The starting design is a nanobody that sits against a largely helical face of its target, acylphosphatase.

Target sequence: MSDQRIHIFVTGKVQGVFFRQTLKTMAEKNNIFGWVKNLKDGRVEAVLEGNQEKISRMIEWSHGGPPNAQVEDVEIRNETFIGEFSKFDVLY

Starting nanobody: QVQLAETGGGLVQPGGARTLSCAASESIDGFFIMGWYRQAPGKPRELVAEISKRGFKIYGDSLKGRFTISRDNAANTVNLQMNNLAPEDTALYYCNAERFSGTDLYDYWGQGTQVTVSS

The predicted pose of the binder on its target:
């Protein structure tokens, strides 16, 4: 079974640059479910569930982000796959 | 308008090799990922290989050992080296590129180049 769950934190110039919205677009294209939100400390936090190969694609994209982002770090925490999400939401 | 042009297709003997090249009308650094897909008659289009702007490579399930994708920034191309070709590799091979415009994700496709493996 190739399903995976990750919890990521993205550091850099990553708020106010459409990071959350473009991550949602990528997630929907790759059948990845979960959520993304801005943290008060300036980071972006997300939980992603889906196929392991598609998760790898999402991680790779997150290291660059949208054109106006400047990503300095992507912290990745592997978690046990639950299958609890049926969509990908931007949280506020 | 983004244009992608594939070259390098043709007829090849079993066990042979080919290099496919995809030239882009814009800098390949403008796309977060580029790659190669293939489609044999009556089959769905499938991923062969893709390479990110940062150089991260993804291969289709059974293709890693025989095919290698690379970027050539000087030539502005993405290349697919195919070795030890077999009849099951016969297909129309398409170049693909993806990029955002705002929050919209756009896919660009070439017209394809045919690779035919026959004795």
């Amino acid at each position: 079974m190739s399903d995976q769950r990750i919890h990521i934190f993205v550091t850099g110039k990553v708020q106010g640059v459409f990071f959350r919205q473009t991550l949602k677009t990528m997630a929907e294209k790759n059948n990845i479910f979960g959520w993304v939100k801005n943290l008060k400390d300036g980071r972006v936090e997300a939980v992603l569930e889906g196929n392991q190969e598609k998760i790898s694609r999402m991680i790779e994209w997150s290291h660059g982000g949208p054109p106006n982002a400047q990503v300095e770090d992507v912290e990745i925490r592997n978690e046990t796959f639950i299958g609890e999400f049926s969509k990908f939401d931007v949280l506020y | 308008q983004v244009q992608l042009a594939e070259t390098g297709g043709g007829l090849v003997q079993p066990g042979g090799a080919r290099t496919l090249s995809c030239a882009a009308s814009e800098s390949i650094d403008g796309f977060f990922i580029m790659g190669w897909y293939r489609q044999a008659p009556g089959k769905p289009r499938e991923l062969v290989a893709e390479i990110s702007k940062r150089g991260f490579k993804i291969y289709g399930d059974s293709l890693k050992g025989r095919f290698t994708i690379s970027r050539d920034n000087a030539a502005n191309t993405v290349n697919l080296q195919m070795n030890n070709l077999a009849p099951e590799d016969t297909a129309l091979y398409y170049c693909n590129a993806e990029r955002f415009s705002g929050t919209d994700l756009y896919d660009y496709w070439g017209q394809g180049t045919q690779v035919t493996v026959s004795s």

Residues are numbered sequentially along each chain, without an antibody numbering scheme. All structures and outcomes here are computed, and none has been confirmed by experiment.

The nanobody's CDR2 gathers around the target's Arg57 and Glu60, which form salt bridges with binder Glu50 and Arg54, respectively. Binder Phe32 in CDR1 and Phe100 in CDR3 rest on the target's Met26 and Trp61, while CDR3's Glu98 and Asp107 pair with the target's Lys29. Each design mutates the template, meaning the best design so far, and is compared with it.

## Design 1: Positions 100 and 105

Phe100Ile + Leu105Trp likely makes the nanobody a looser binder than the template. In CDR3, Phe100 spans the target's Thr22, Thr25, Met26 and Trp61, whereas isoleucine reaches only Met26. Trp105 adds target Thr25 and Met26 to the leucine's contact with Lys29, but binder Glu98 loses its bridge to that lysine. Lost aromatic packing is a plausible cause, though the two mutations cannot be separated.

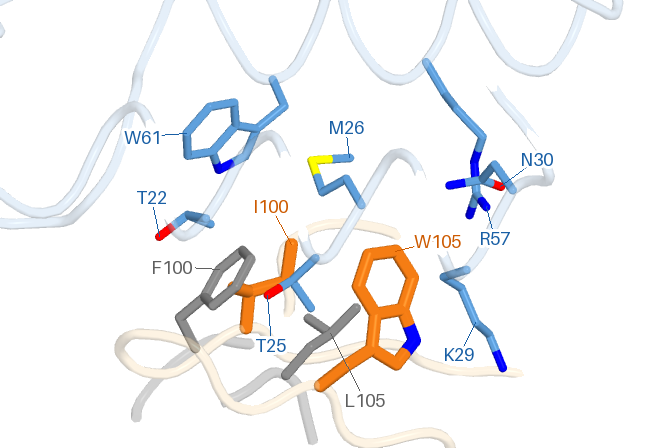
Phe100Ile + Leu105Trp near target Thr22, Thr25, Met26, Lys29 and Trp61, with old side chains gray, new ones orange and target residues blue. These views use one predicted model apiece and draw its polar contacts as dashes; the discussion ignores those that don't recur across predictions.

## Design 2: Position 54

The Arg54Ser variant's affinity is estimated to be far lower than the template's. Arg54 in CDR2 forms a salt bridge with the target's Glu60 and lies against His63. Serine has neither the charge nor the reach for this, which may be why the variant finds no reliable placement on the target.

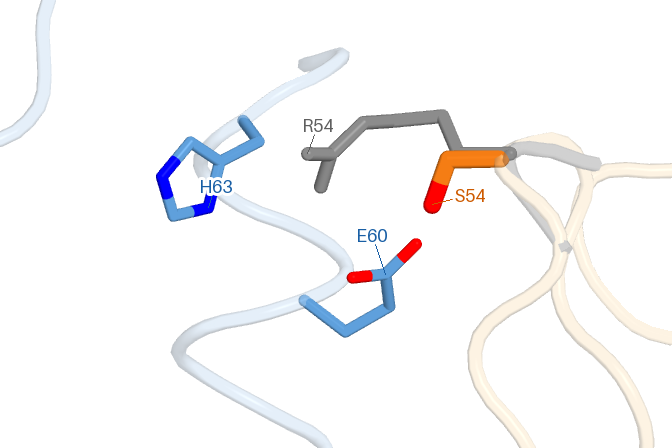
Arg54Ser, overlaid on the template's pose, with target Glu60 and His63.

## Design 3: Position 58

After Ile58Phe, the predicted affinity is about the same. This CDR2 isoleucine touches the target's Arg57, and the ring extends to Ser56 and Glu60 as well. The broader contact brings no evident benefit here, so the starting design remains the template.

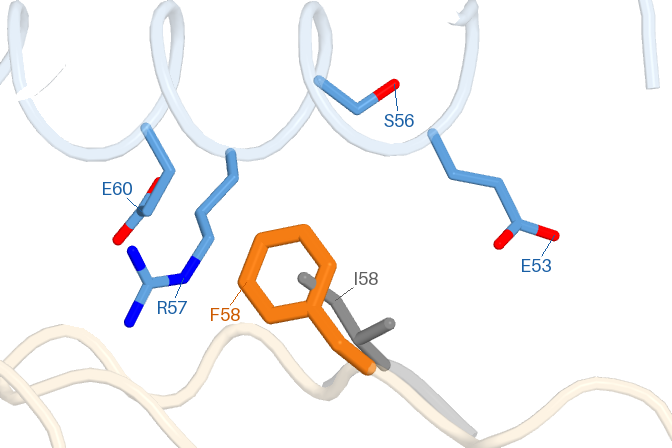
Ile58Phe with target Glu53, Ser56, Arg57 and Glu60.

## Design 4: Positions 33 and 103

Ile33Gln + Thr103Val is judged to bind better in the model. Position 33 in CDR1 only grazes the target's Arg57, before and after. In CDR3, Val103 keeps the threonine's packing on target Phe18 and Gln21 but gives up Thr22 and a backbone hydrogen bond to Thr25, which binder Leu105 now touches. Replacing a hydroxyl with a methyl may suit the neighboring target phenylalanine, but neither mutation is tested alone. Both pass into the template.

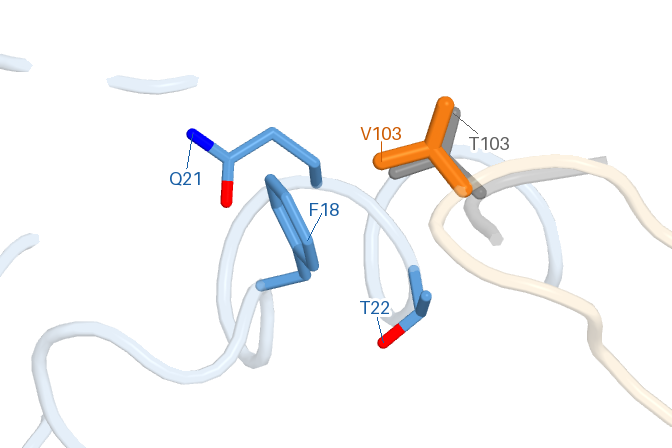
Thr103Val with target Phe18, Gln21 and Thr22.

## Design 5: Position 56

Introduced into the new template, Phe56Arg produces a predicted loss in binding. Arginine could in principle pair with the target's Glu60, but it merely lies against it, as this CDR2 phenylalanine does. Binder Ile58 also loses contact with target Arg57, which may contribute.

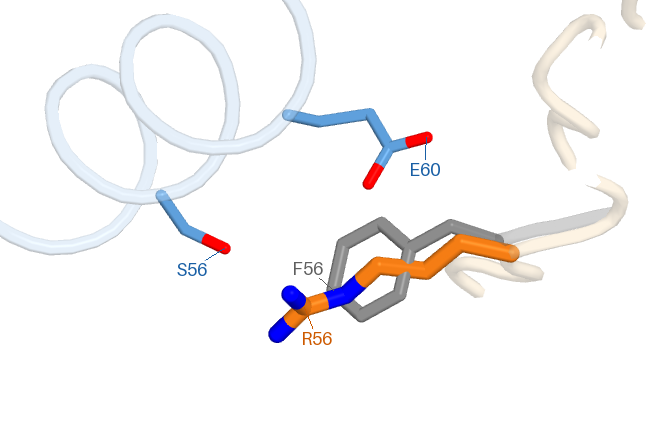
Phe56Arg with target Ser56 and Glu60.

## Design 6: Position 32

Phe32Tyr likely leaves binding neither tighter nor looser. The CDR1 ring stays on the target's Met26 and Trp61, and its new hydroxyl hydrogen-bonds to Lys29. That lysine meanwhile loses its salt bridge with binder Asp107, so one polar interaction seems to replace another. The template keeps Phe32.

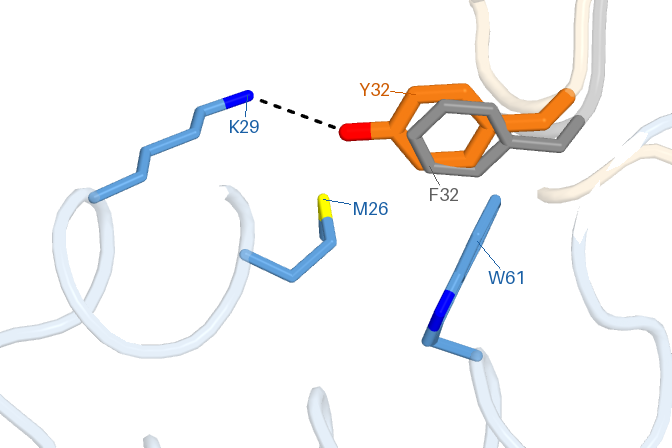
Phe32Tyr with target Met26, Lys29 and Trp61.

## Design 7: Position 56

The Phe56Leu variant's affinity is estimated to be lower than the template's. Leucine still rests on the target's Glu60, and binder Arg54 gains packing there too. A flat ring may cover the glutamate better than a branched chain, but the contacts alone do not explain the drop.

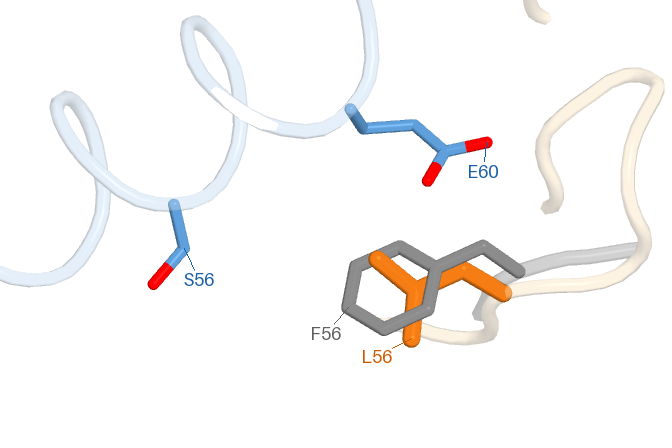
Phe56Leu with target Ser56 and Glu60.

## Design 8: Position 100

After Phe100Trp, the computed affinity is lower. Tryptophan meets the same target residues as phenylalanine: Thr22, Thr25, Met26 and Trp61. Binder Arg54 and Val103 even gain hydrogen bonds, although Leu105 leaves target Thr25. The larger ring may fit less comfortably, but the contacts offer no clear cause.

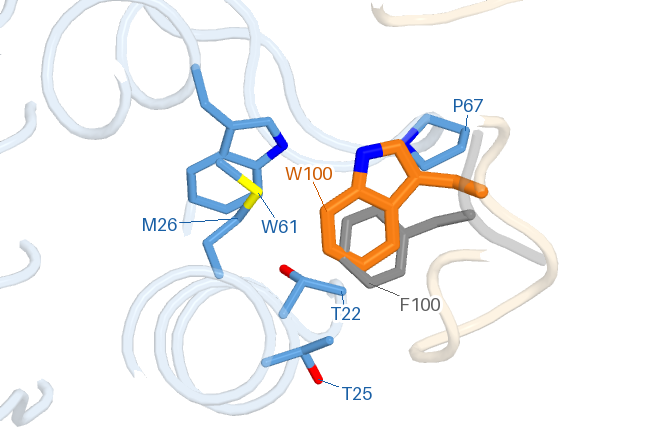
Phe100Trp with target Thr22, Thr25, Met26, Trp61 and Pro67.

## Design 9: Positions 50 and 56

Glu50Ser + Phe56Tyr is predicted to bind far worse, and the model cannot settle on a pose. In the template, Glu50 forms a salt bridge with the target's Arg57, and Phe56 covers Glu60. Removing the charge looks more disruptive than adding a hydroxyl, though either CDR2 mutation could be responsible.

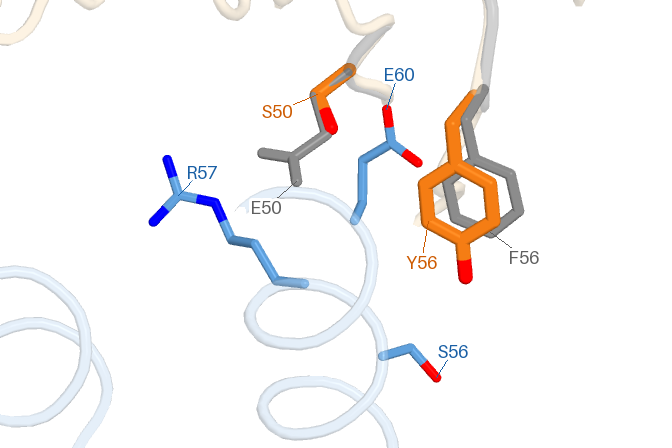
Glu50Ser + Phe56Tyr, overlaid on the template's pose, with target Ser56, Arg57 and Glu60.

## Design 10: Position 58

Introduced into the template carrying Gln33 and Val103, Ile58Phe produces a large predicted gain in binding. The isoleucine here touches target Ser56 and Arg57, and the ring adds Glu60, plausibly covering the helix more fully. Binder Phe100 also reaches target Pro67, while Leu105 and Asp107 let go of Lys29.

The ring has the same partners as in Design 3, where it makes little difference, so its value apparently depends on the rest of the binder. Phe58 joins the template.

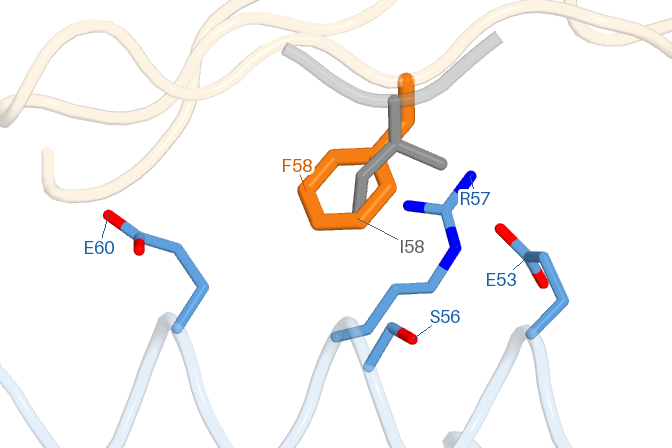
Ile58Phe with target Glu53, Ser56, Arg57 and Glu60.

## Design 11: Position 56

With Phe58 in place, Phe56Arg likely binds about as tightly as the template. Arginine again takes over the ring's packing on target Glu60 without forming a salt bridge. Unlike in Design 5, no other contact is lost, perhaps because Phe58 holds the helix more steadily. Phe56 stays.

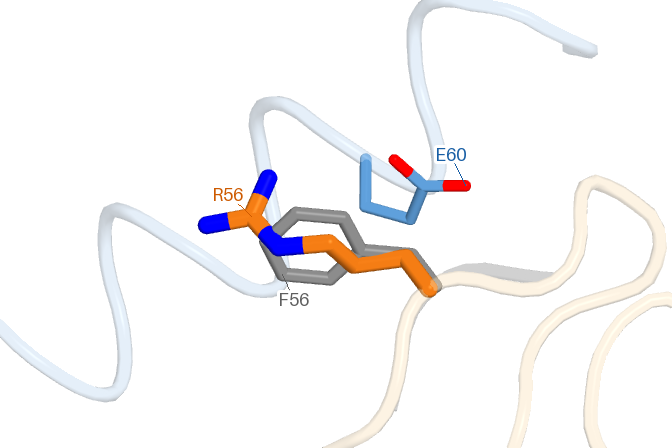
Phe56Arg with target Glu60.

## Design 12: Position 58

The Phe58Val variant's affinity is estimated to fall below the template's. Where the ring covers the target's Ser56, Arg57 and Glu60, valine makes no consistent contact. It is probably too short to reach the helix.

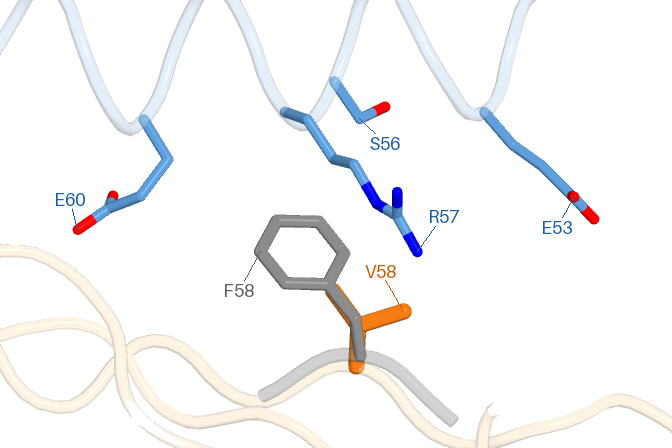
Phe58Val with target Glu53, Ser56, Arg57 and Glu60.

## Design 13: Position 58

After Phe58Leu, the predicted affinity is lower. Leucine touches the target's Glu53 instead of the ring's partners, and a restored bridge from binder Asp107 to target Lys29 does not compensate. Hydrophobicity alone seems insufficient at this position.

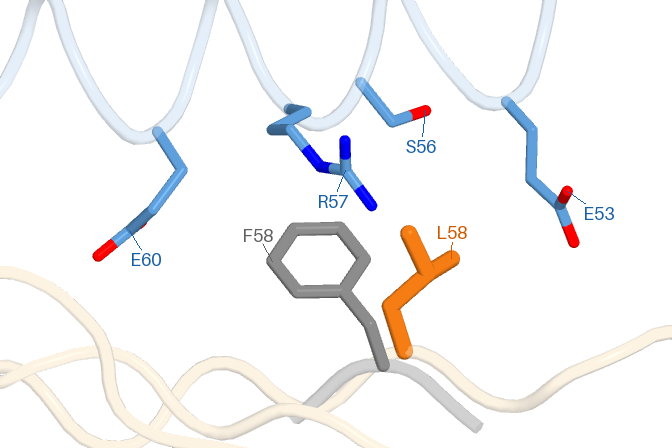
Phe58Leu with target Glu53, Ser56, Arg57 and Glu60.

## Design 14: Positions 58 and 102

Phe58Tyr + Gly102Pro is judged a far weaker binder in the model. Tyrosine hydrogen-bonds to the target's Glu53 and keeps Arg57, but leaves Ser56 and Glu60. In CDR3, proline presses on target Phe18, which glycine only brushes, and binder Val103 loses target Gln21. The hydroxyl may draw the ring out of place, or proline may constrain the loop unfavorably.

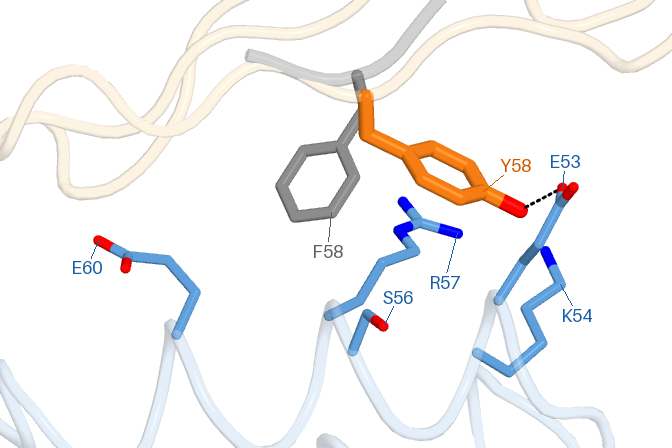
Phe58Tyr with target Glu53, Ser56, Arg57 and Glu60.

## Design 15: Position 98

Introduced into the template, Glu98Asp produces a loss in computed binding. Both acids form a salt bridge from CDR3 to the target's Lys29, so the contacts do not account for the difference. Aspartate is one methylene shorter and may make the bridge with poorer geometry.

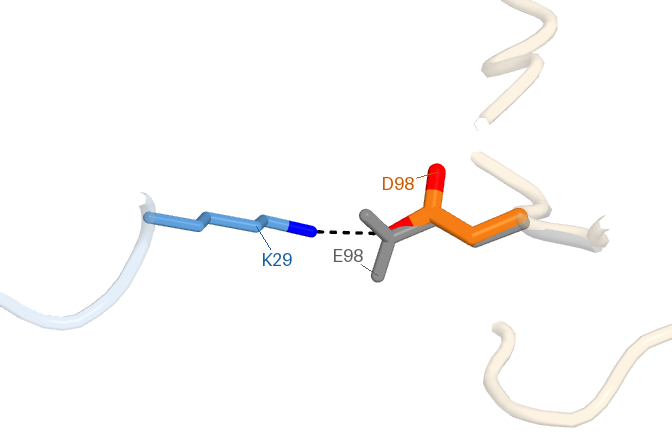
Glu98Asp with target Lys29.

## Design 16: Position 33

Gln33Tyr likely makes the nanobody a tighter binder. Glutamine hardly reaches the target's Arg57, whereas tyrosine packs against Met26, Arg57 and Glu60 and hydrogen-bonds to the Arg57 backbone. It appears to fill underused space with both a ring and a polar anchor.

Binder Phe32 shifts from target Met26 to Glu60 and Gly64, binder Glu98 regains a bridge to target Arg57, and binder Phe100 leaves target Pro67. Tyr33 is carried forward.

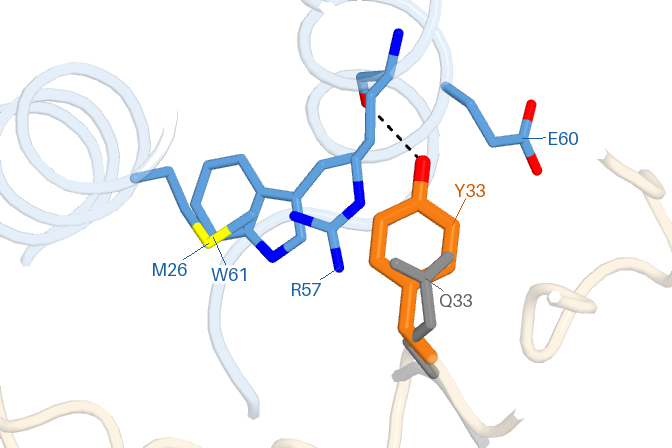
Gln33Tyr with target Met26, Arg57, Glu60 and Trp61.

## The resulting design

Design 16 is the best overall, carrying Ile33Tyr + Ile58Phe + Thr103Val relative to the start. Its interface is modelled with confidence, and it is predicted to bind far better than the starting nanobody.

Final nanobody: QVQLAETGGGLVQPGGARTLSCAASESIDGFFYMGWYRQAPGKPRELVAEISKRGFKFYGDSLKGRFTISRDNAANTVNLQMNNLAPEDTALYYCNAERFSGVDLYDYWGQGTQVTVSS

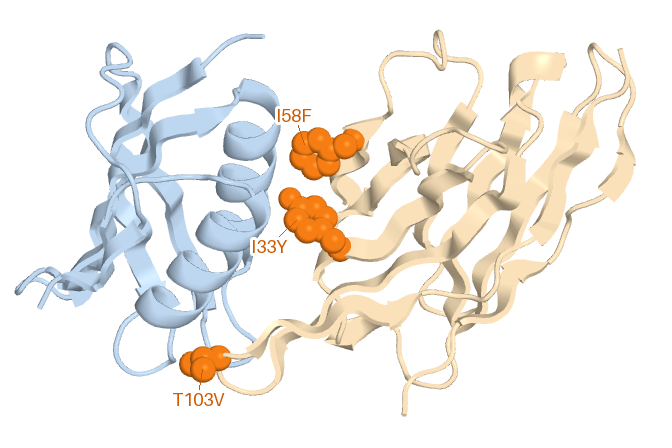
The whole final complex, with the target pale blue, the binder pale orange and side chains that differ from the start as orange spheres.

The predictions favor aromatic coverage of the target's helices. On the binder, that means Tyr33 reaching target Met26 and Arg57, Phe58 along target Ser56, Arg57 and Glu60, and Phe100 over target Thr22, Thr25, Met26 and Trp61. Binder position 32 accepts phenylalanine or tyrosine, and position 56 prefers phenylalanine to leucine, tolerating arginine once Phe58 is present. Val103 is compatible with the patch at target Phe18, though its own contribution is unresolved.

The predictions also favor long, complementary charges: binder Arg54 for target Glu60, binder Glu98 for target Lys29 and, less certainly, binder Glu50 for target Arg57. They argue against shortening these side chains, placing an aliphatic residue at 58 or enlarging Phe100 to tryptophan. The pairs Phe100Ile + Leu105Trp and Phe58Tyr + Gly102Pro are likewise disfavored.